# A minibinder for a MarR-family regulator

The target was a MarR-family DNA-binding transcriptional regulator from Eubacteriales.

Target sequence: MADIQDDRKLEETITRELFTSFSNVRKLMGKVHSNRVLHPAEFMMLGAIHHGGGKCGEDKGEDCAPGVSISELCKRAHSTKSATSKMLKGLEEKDYIKRITDTRDRRVVYITLTETGNEIIQDSTKRIHEFMEKTIQKMGEEEARNLIHTLNRLYDAMQEVTKESDESSTL

Starting binder sequence: DPYYYFQMFFMLLNAAAKAEESGDEELIEKVEEALDAFDRFLEADDKGDEEEKEEAFSALFRFFSELENQ

Here is the predicted structure of the unmutated complex.
Amino acid sequence: MADIQDDRKLEETITRELFTSFSNVRKLMGKVHSNRVLHPAEFMMLGAIHHGGGKCGEDKGEDCAPGVSISELCKRAHSTKSATSKMLKGLEEKDYIKRITDTRDRRVVYITLTETGNEIIQDSTKRIHEFMEKTIQKMGEEEARNLIHTLNRLYDAMQEVTKESDESSTL
Amino acid sequence: DPYYYFQMFFMLLNAAAKAEESGDEELIEKVEEALDAFDRFLEADDKGDEEEKEEAFSALFRFFSELENQ
């Protein structure tokens, strides 16, 4: 009884400290994303437009669309046409996107980013990149590499435990 | 684009921190589902599974849209 209780107290202390450390880092990383210009859903829409322009190549030969079709954006946004149209209208009013009619087929309307829209996305991700770069500089390169090594050791230990549990279940 | 994925991840971490501070168990569960969708999104993108990638994207987009509207 005493040995079991002592082991439980030691494991609980280490586990609590580990959880607290992970939680503190996670919470701080979340606060770094204080974006004053874009709401998260707007950021995802602009990103979908940015990435969607690159999807035309492999499956469709040389025909590259000048942007992402409205029907594709509605599909990605879980098909509420009015909500998607409302967000696109707002982004267009902010000059983050523009509409392009295909000169060969006027039934098709594409959405692409303006230069301002591209800059807004790049500015958002640049803040995170700079924050992490400065953080690593404050830690020092050697300490950052030691952290990565220790995290990999933790992952390996967790994998070993998972493998042992599976083998024990077989018995 | 790695910056796009990093930004999505940080937005999710922000939502997770706010959910934990609020103590709202329903929001915490939705954030956990969104984190799972993000993992599926990255895996689908790596494997070239466009159908799963779209489904995971849709789940993430809905999560953030609902968070902003309510």

All structures and binding effects described here were predicted by computation, not measured in a laboratory.

## M11S and A16L

What M11S and A16L did to predicted binding was leave it about as it was. In the binder's first helix, methionine 11 had touched target H33, P40 and F43, whereas serine reached only P40. Leucine 16 settled against target R26, and binder M8 met target F43 and M44, perhaps offsetting the loss. The starting design remained the baseline.

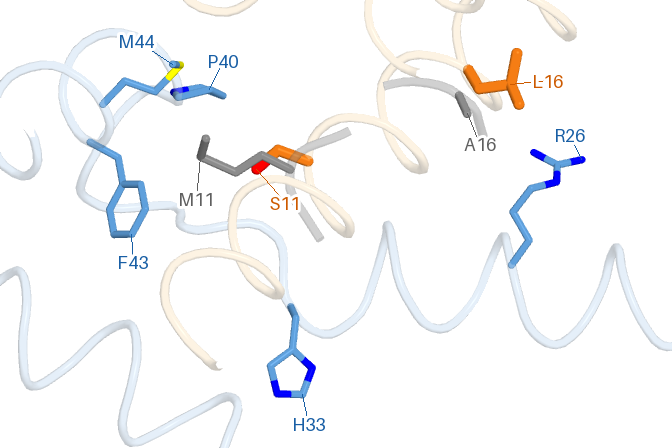
M11S and A16L near target R26, H33, P40 and F43, with old side chains gray, new ones orange and target residues blue. Here and below, any dashes link polar atoms that lie close in one sampled model; the text follows the consensus of the predictions, so the two can differ.

## F64Y

Here F64Y was examined, and modelled binding was essentially unaffected. Either ring at this third-helix position rested on target P40, A41 and M44. The hydroxyl found no new partner, and the mutation was not kept.

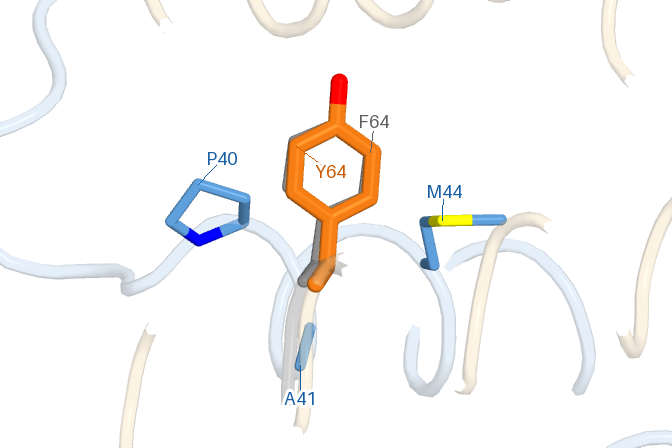
F64Y beside target P40, A41 and M44.

## F61W

F61W in the binder was expected to leave affinity roughly intact. The larger ring, also on the third helix, retained target M44, M45 and A77 but exchanged A41 and M87 for A48, L73 and R76. This appeared to be an even trade, and phenylalanine stayed.

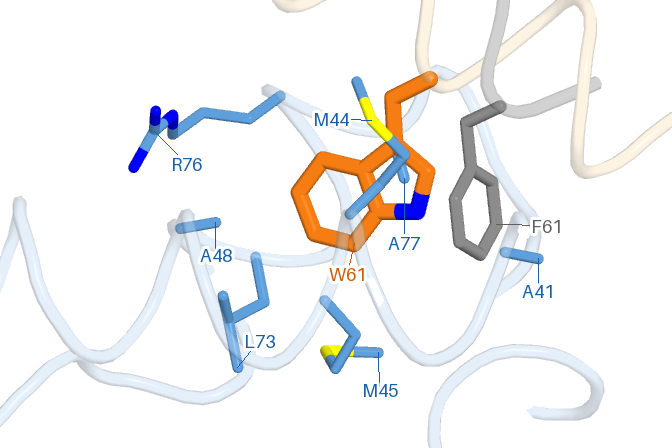
F61W among target M44, M45, A48, L73, R76 and A77.

## E68H

The computed effect of E68H was to leave binding much the same. Near the binder's C-terminus, glutamate had touched target H39 and A41 and hydrogen-bonded to the A41 backbone. Histidine kept both neighbours and added target M87 but gave up the hydrogen bond. The candidate was set aside.

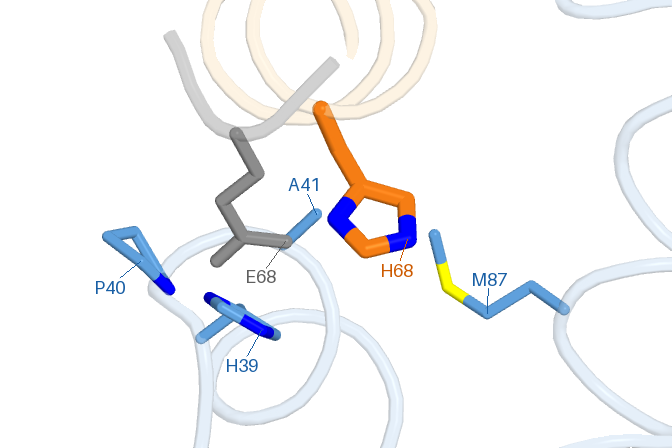
E68H with target H39, P40, A41 and M87.

## A17N

The next candidate carried A17N, which enhanced predicted binding. Alanine, on the first helix, had only grazed target R26. Asparagine hydrogen-bonded to R26 and to the backbone of target K27, and also lay against K27. Elsewhere, binder N14 gained a hydrogen bond to the target's G30 backbone, while binder S58 lost its bond to the R76 backbone.

A small amide able to donate and accept hydrogen bonds probably suited this polar edge better than a methyl group. A17N entered the baseline.

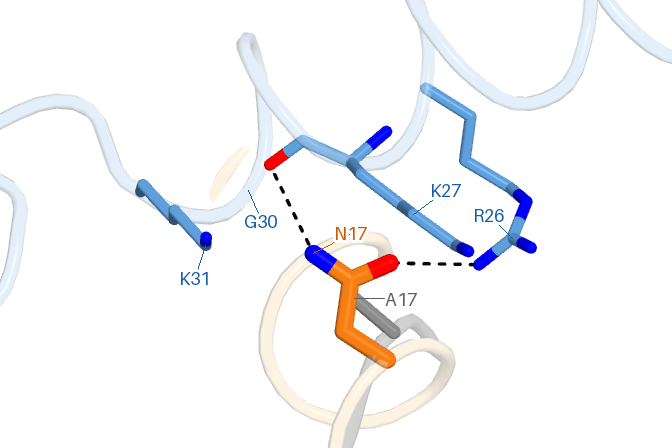
A17N beside target R26, K27, G30 and K31.

## F10V and L13K

Together, F10V and L13K were expected to lower affinity sharply. In the first helix, phenylalanine 10 had nestled against target M29, V32 and I128, whereas valine made no lasting contact. Leucine 13 had leaned on target R26 and M29, and lysine instead put a positive charge near R26. Binder N17 also lost its hold on target K27.

Lost packing and charge repulsion were both plausible causes, which this candidate could not separate. Both mutations were discarded.

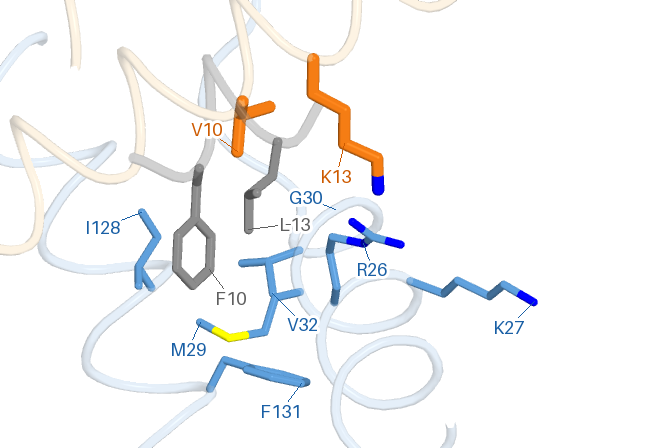
F10V and L13K with target R26, M29, V32 and I128.

## F10Q

What F10Q did to modelled binding was leave it nearly unchanged. Glutamine replaced the ring's nonpolar contacts with hydrogen bonds to the backbone of target M29, G30 and V32, and binder E54 gained a salt bridge to target K75. An aromatic ring thus seemed dispensable if other interactions took its place, which valine had not supplied. The baseline kept F10.

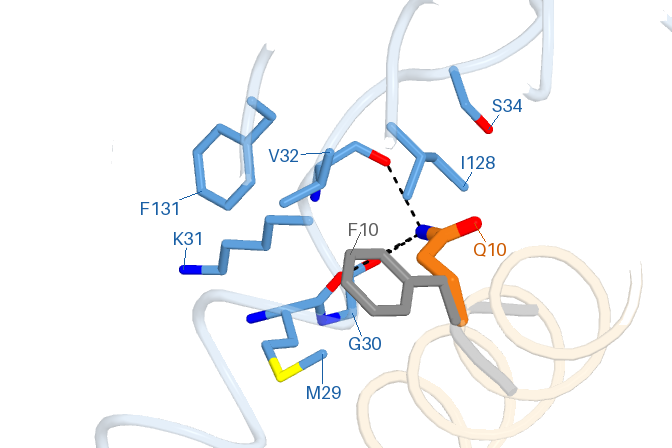
F10Q near target M29, G30, V32 and I128.

## Q7H

When Q7H was examined, predicted binding was little affected. Histidine preserved this first-helix position's contacts with target F43 and I128, and touched target S124 where glutamine had hydrogen-bonded to it. That bond appeared replaceable, and the mutation was not adopted.

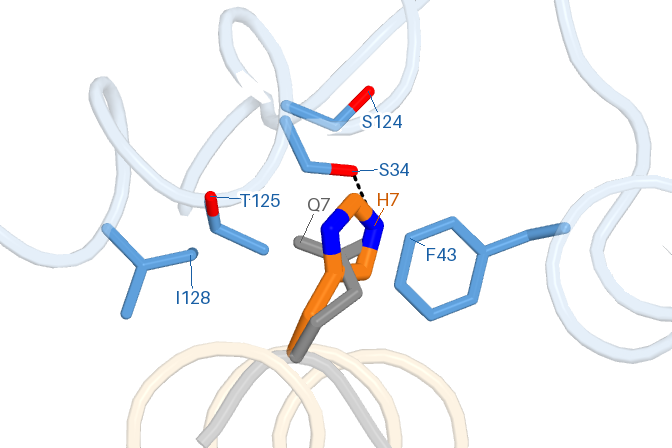
Q7H among target F43, S124 and I128.

## E54S and F57W

E54S and F57W in the binder's third helix were expected to raise affinity. Glutamate 54 had sat near the similarly charged target E72, while the neutral serine merely brushed target R76. Tryptophan 57 occupied the same patch as phenylalanine, formed by target M44, A48 and R76, and binder M8 gained contact with M44.

Relief of repulsion, a broader ring surface, or both could have accounted for the gain, since neither mutation was tried alone. Both joined A17N in the baseline.

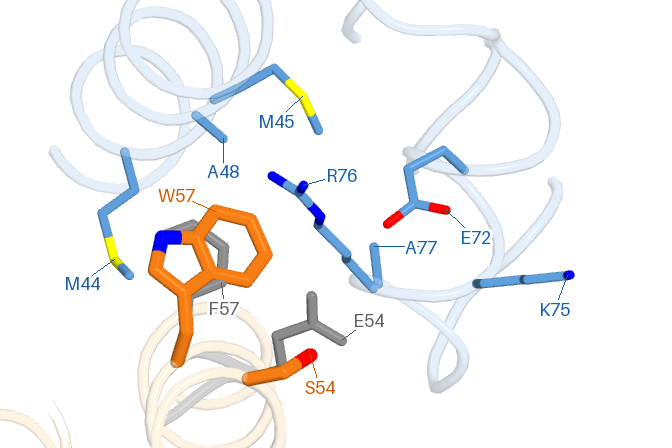
E54S and F57W with target M44, A48, E72 and R76.

## Q7N and K53Q

The predicted effect of Q7N with K53Q was to leave binding about level. The shorter amide at position 7 still reached target F43 and I128, and its hydrogen bond moved from target S124 to S34. Position 53, on the third helix, had no persistent partner in either form. Neither mutation was retained.

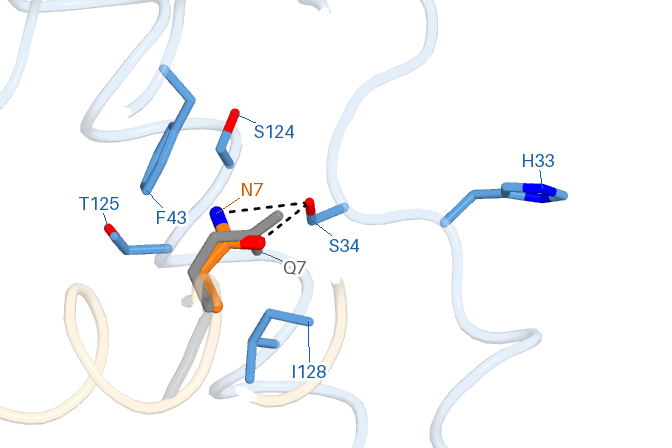
Q7N near target S34, F43, S124 and I128.

## F64Y and N69Y

Here F64Y was examined with N69Y, and computed binding was diminished. Tyrosine 64 again preserved contact with target P40, A41 and M44, while position 69 in the binder's tail engaged the target neither before nor after. Binder F10 lost contact with target F131.

Because F64Y alone had been neutral on an earlier baseline, suspicion fell on N69Y or the combination, but the contacts offered no clear explanation. The pair was dropped.

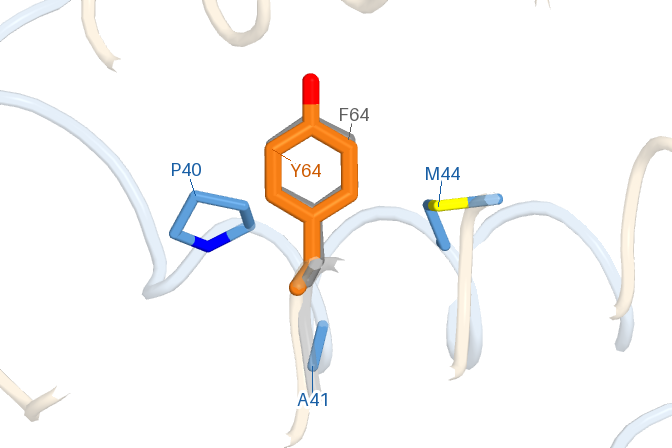
F64Y against target P40, A41 and M44.

## R62H and S65L

R62H and S65L, both in the third helix, were expected to leave affinity largely intact. Arginine's hydrogen bond to target H78 gave way to one from histidine to the target's A77 backbone. Leucine rested on target A41, which serine had scarcely reached. These rearrangements brought no evident advantage, and the baseline stood.

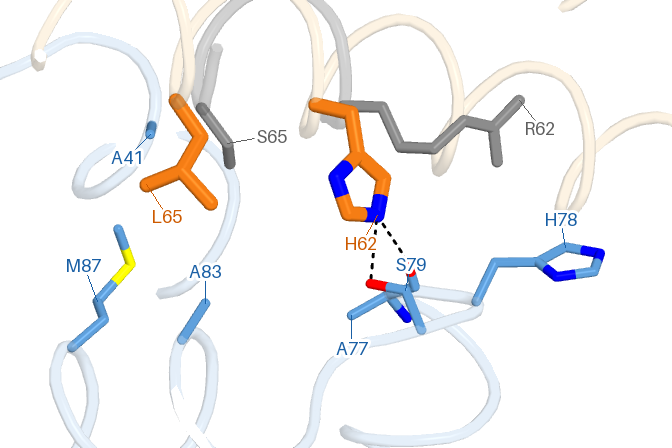
R62H and S65L beside target A41, A77 and H78.

## S65L and E68M

What S65L and E68M did to predicted binding was leave it much as before. Leucine again met target A41. Methionine reached target H39, E42 and M87, whereas glutamate 68 had no stable contact in this baseline. Extra packing near the binder's end seemed to count for little, and neither mutation was carried forward.

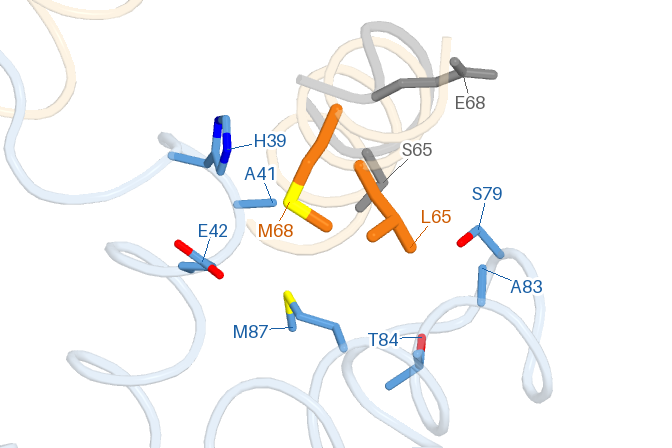
S65L and E68M with target H39, A41, E42 and M87.

## F61Y

This candidate introduced F61Y, and modelled binding was essentially unaffected. Tyrosine stayed against target A41, M44, M45 and A77 but lost M87, while binder S58 gained a hydrogen bond to target H78. The methionine-rich patch appeared to accept different aromatic rings about equally. F61 remained.

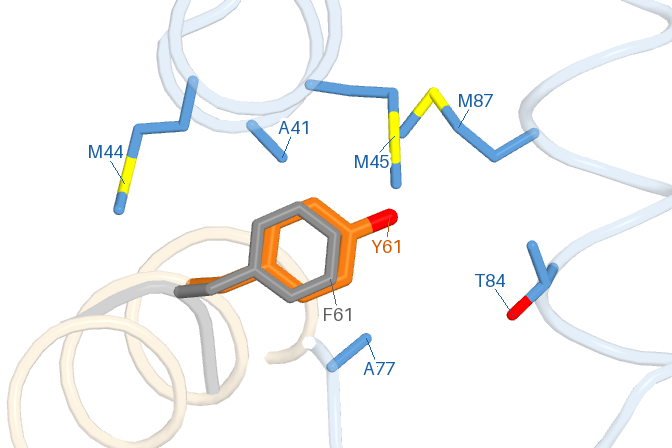
F61Y among target A41, M44, M45, A77 and M87.

## K53Q

K53Q alone was expected to leave affinity about the same. Neither lysine nor glutamine held a lasting contact with the target, consistent with the indifference to this charge. Binder Q7 and F10 slipped from target I128 and F131, respectively, without evident cost. The baseline kept lysine.

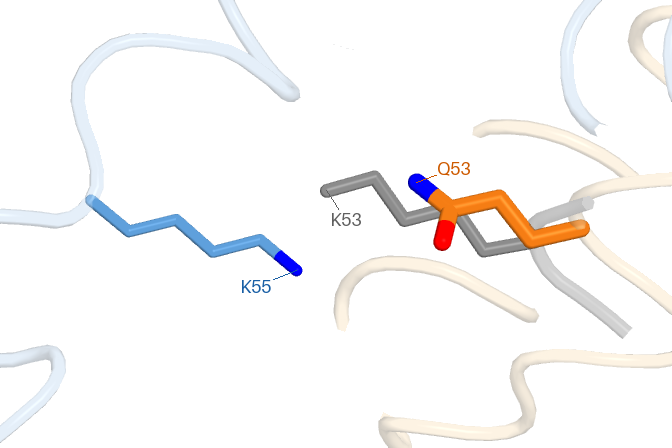
K53Q with target K55.

## S65D

The computed effect of S65D was to leave binding roughly where it stood. Serine had skimmed target A41, and aspartate only skimmed A41 and M87. The position was probably too loosely engaged for the charge to matter, and the mutation was not kept.

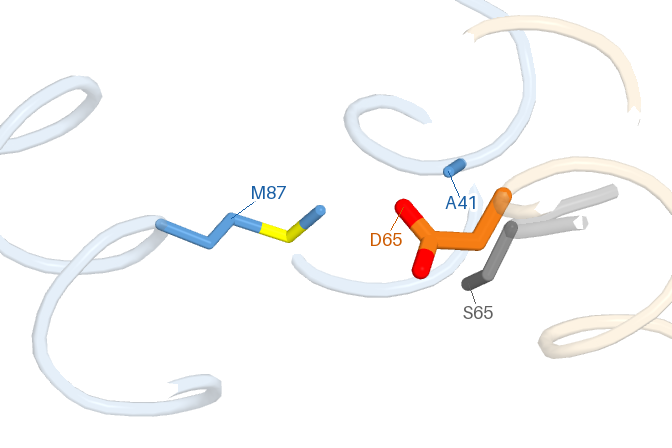
S65D near target A41 and M87.

## The design with A17N, E54S and F57W

The best design overall carried A17N, E54S and F57W. It was predicted to bind far better than the starting design, and its interface was modelled with confidence.

Final binder sequence: DPYYYFQMFFMLLNAANKAEESGDEELIEKVEEALDAFDRFLEADDKGDEEEKSEAWSALFRFFSELENQ

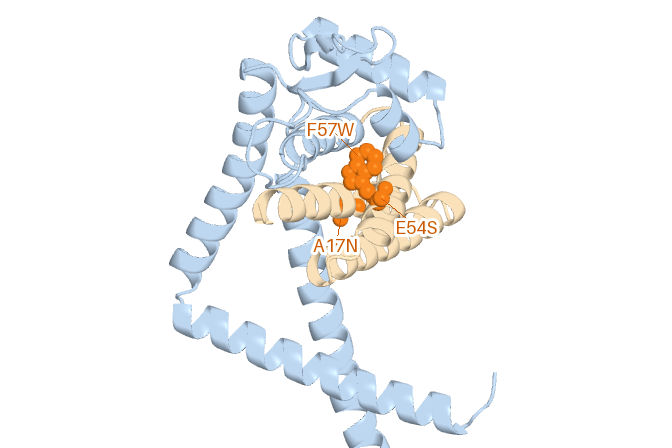
The whole final complex, with the target pale blue, the binder pale orange and the side chains changed by A17N, E54S and F57W as orange spheres.

## What the target wanted from a binder

The predictions favored two largely nonpolar helical faces with polar partners at their edges. On the binder's first helix, Y3, Y4, F10, M11 and L13 covered a surface that included target M29, F43 and I128. Binder position 10 also accepted a glutamine that bonded to the target backbone, and position 7 took glutamine, asparagine or histidine. Beside target R26 and K27, the favored design placed a hydrogen-bonding asparagine at 17, with binder E20 forming a salt bridge to R26.

On the third helix, aromatic residues at binder positions 57, 61 and 64 surrounded target M44. Tryptophan at 57 together with a small, neutral serine at 54 was preferred, while other rings at 61 or 64 and changes at 53, 62, 65 and 68 brought no predicted gain.

The predictions argued most strongly against shrinking binder F10 to valine while placing lysine at 13, and also against paired tyrosines at 64 and 69. Avoiding like charges near target R26 and E72 was a reasonable further lesson, though it rested on mutations made in pairs.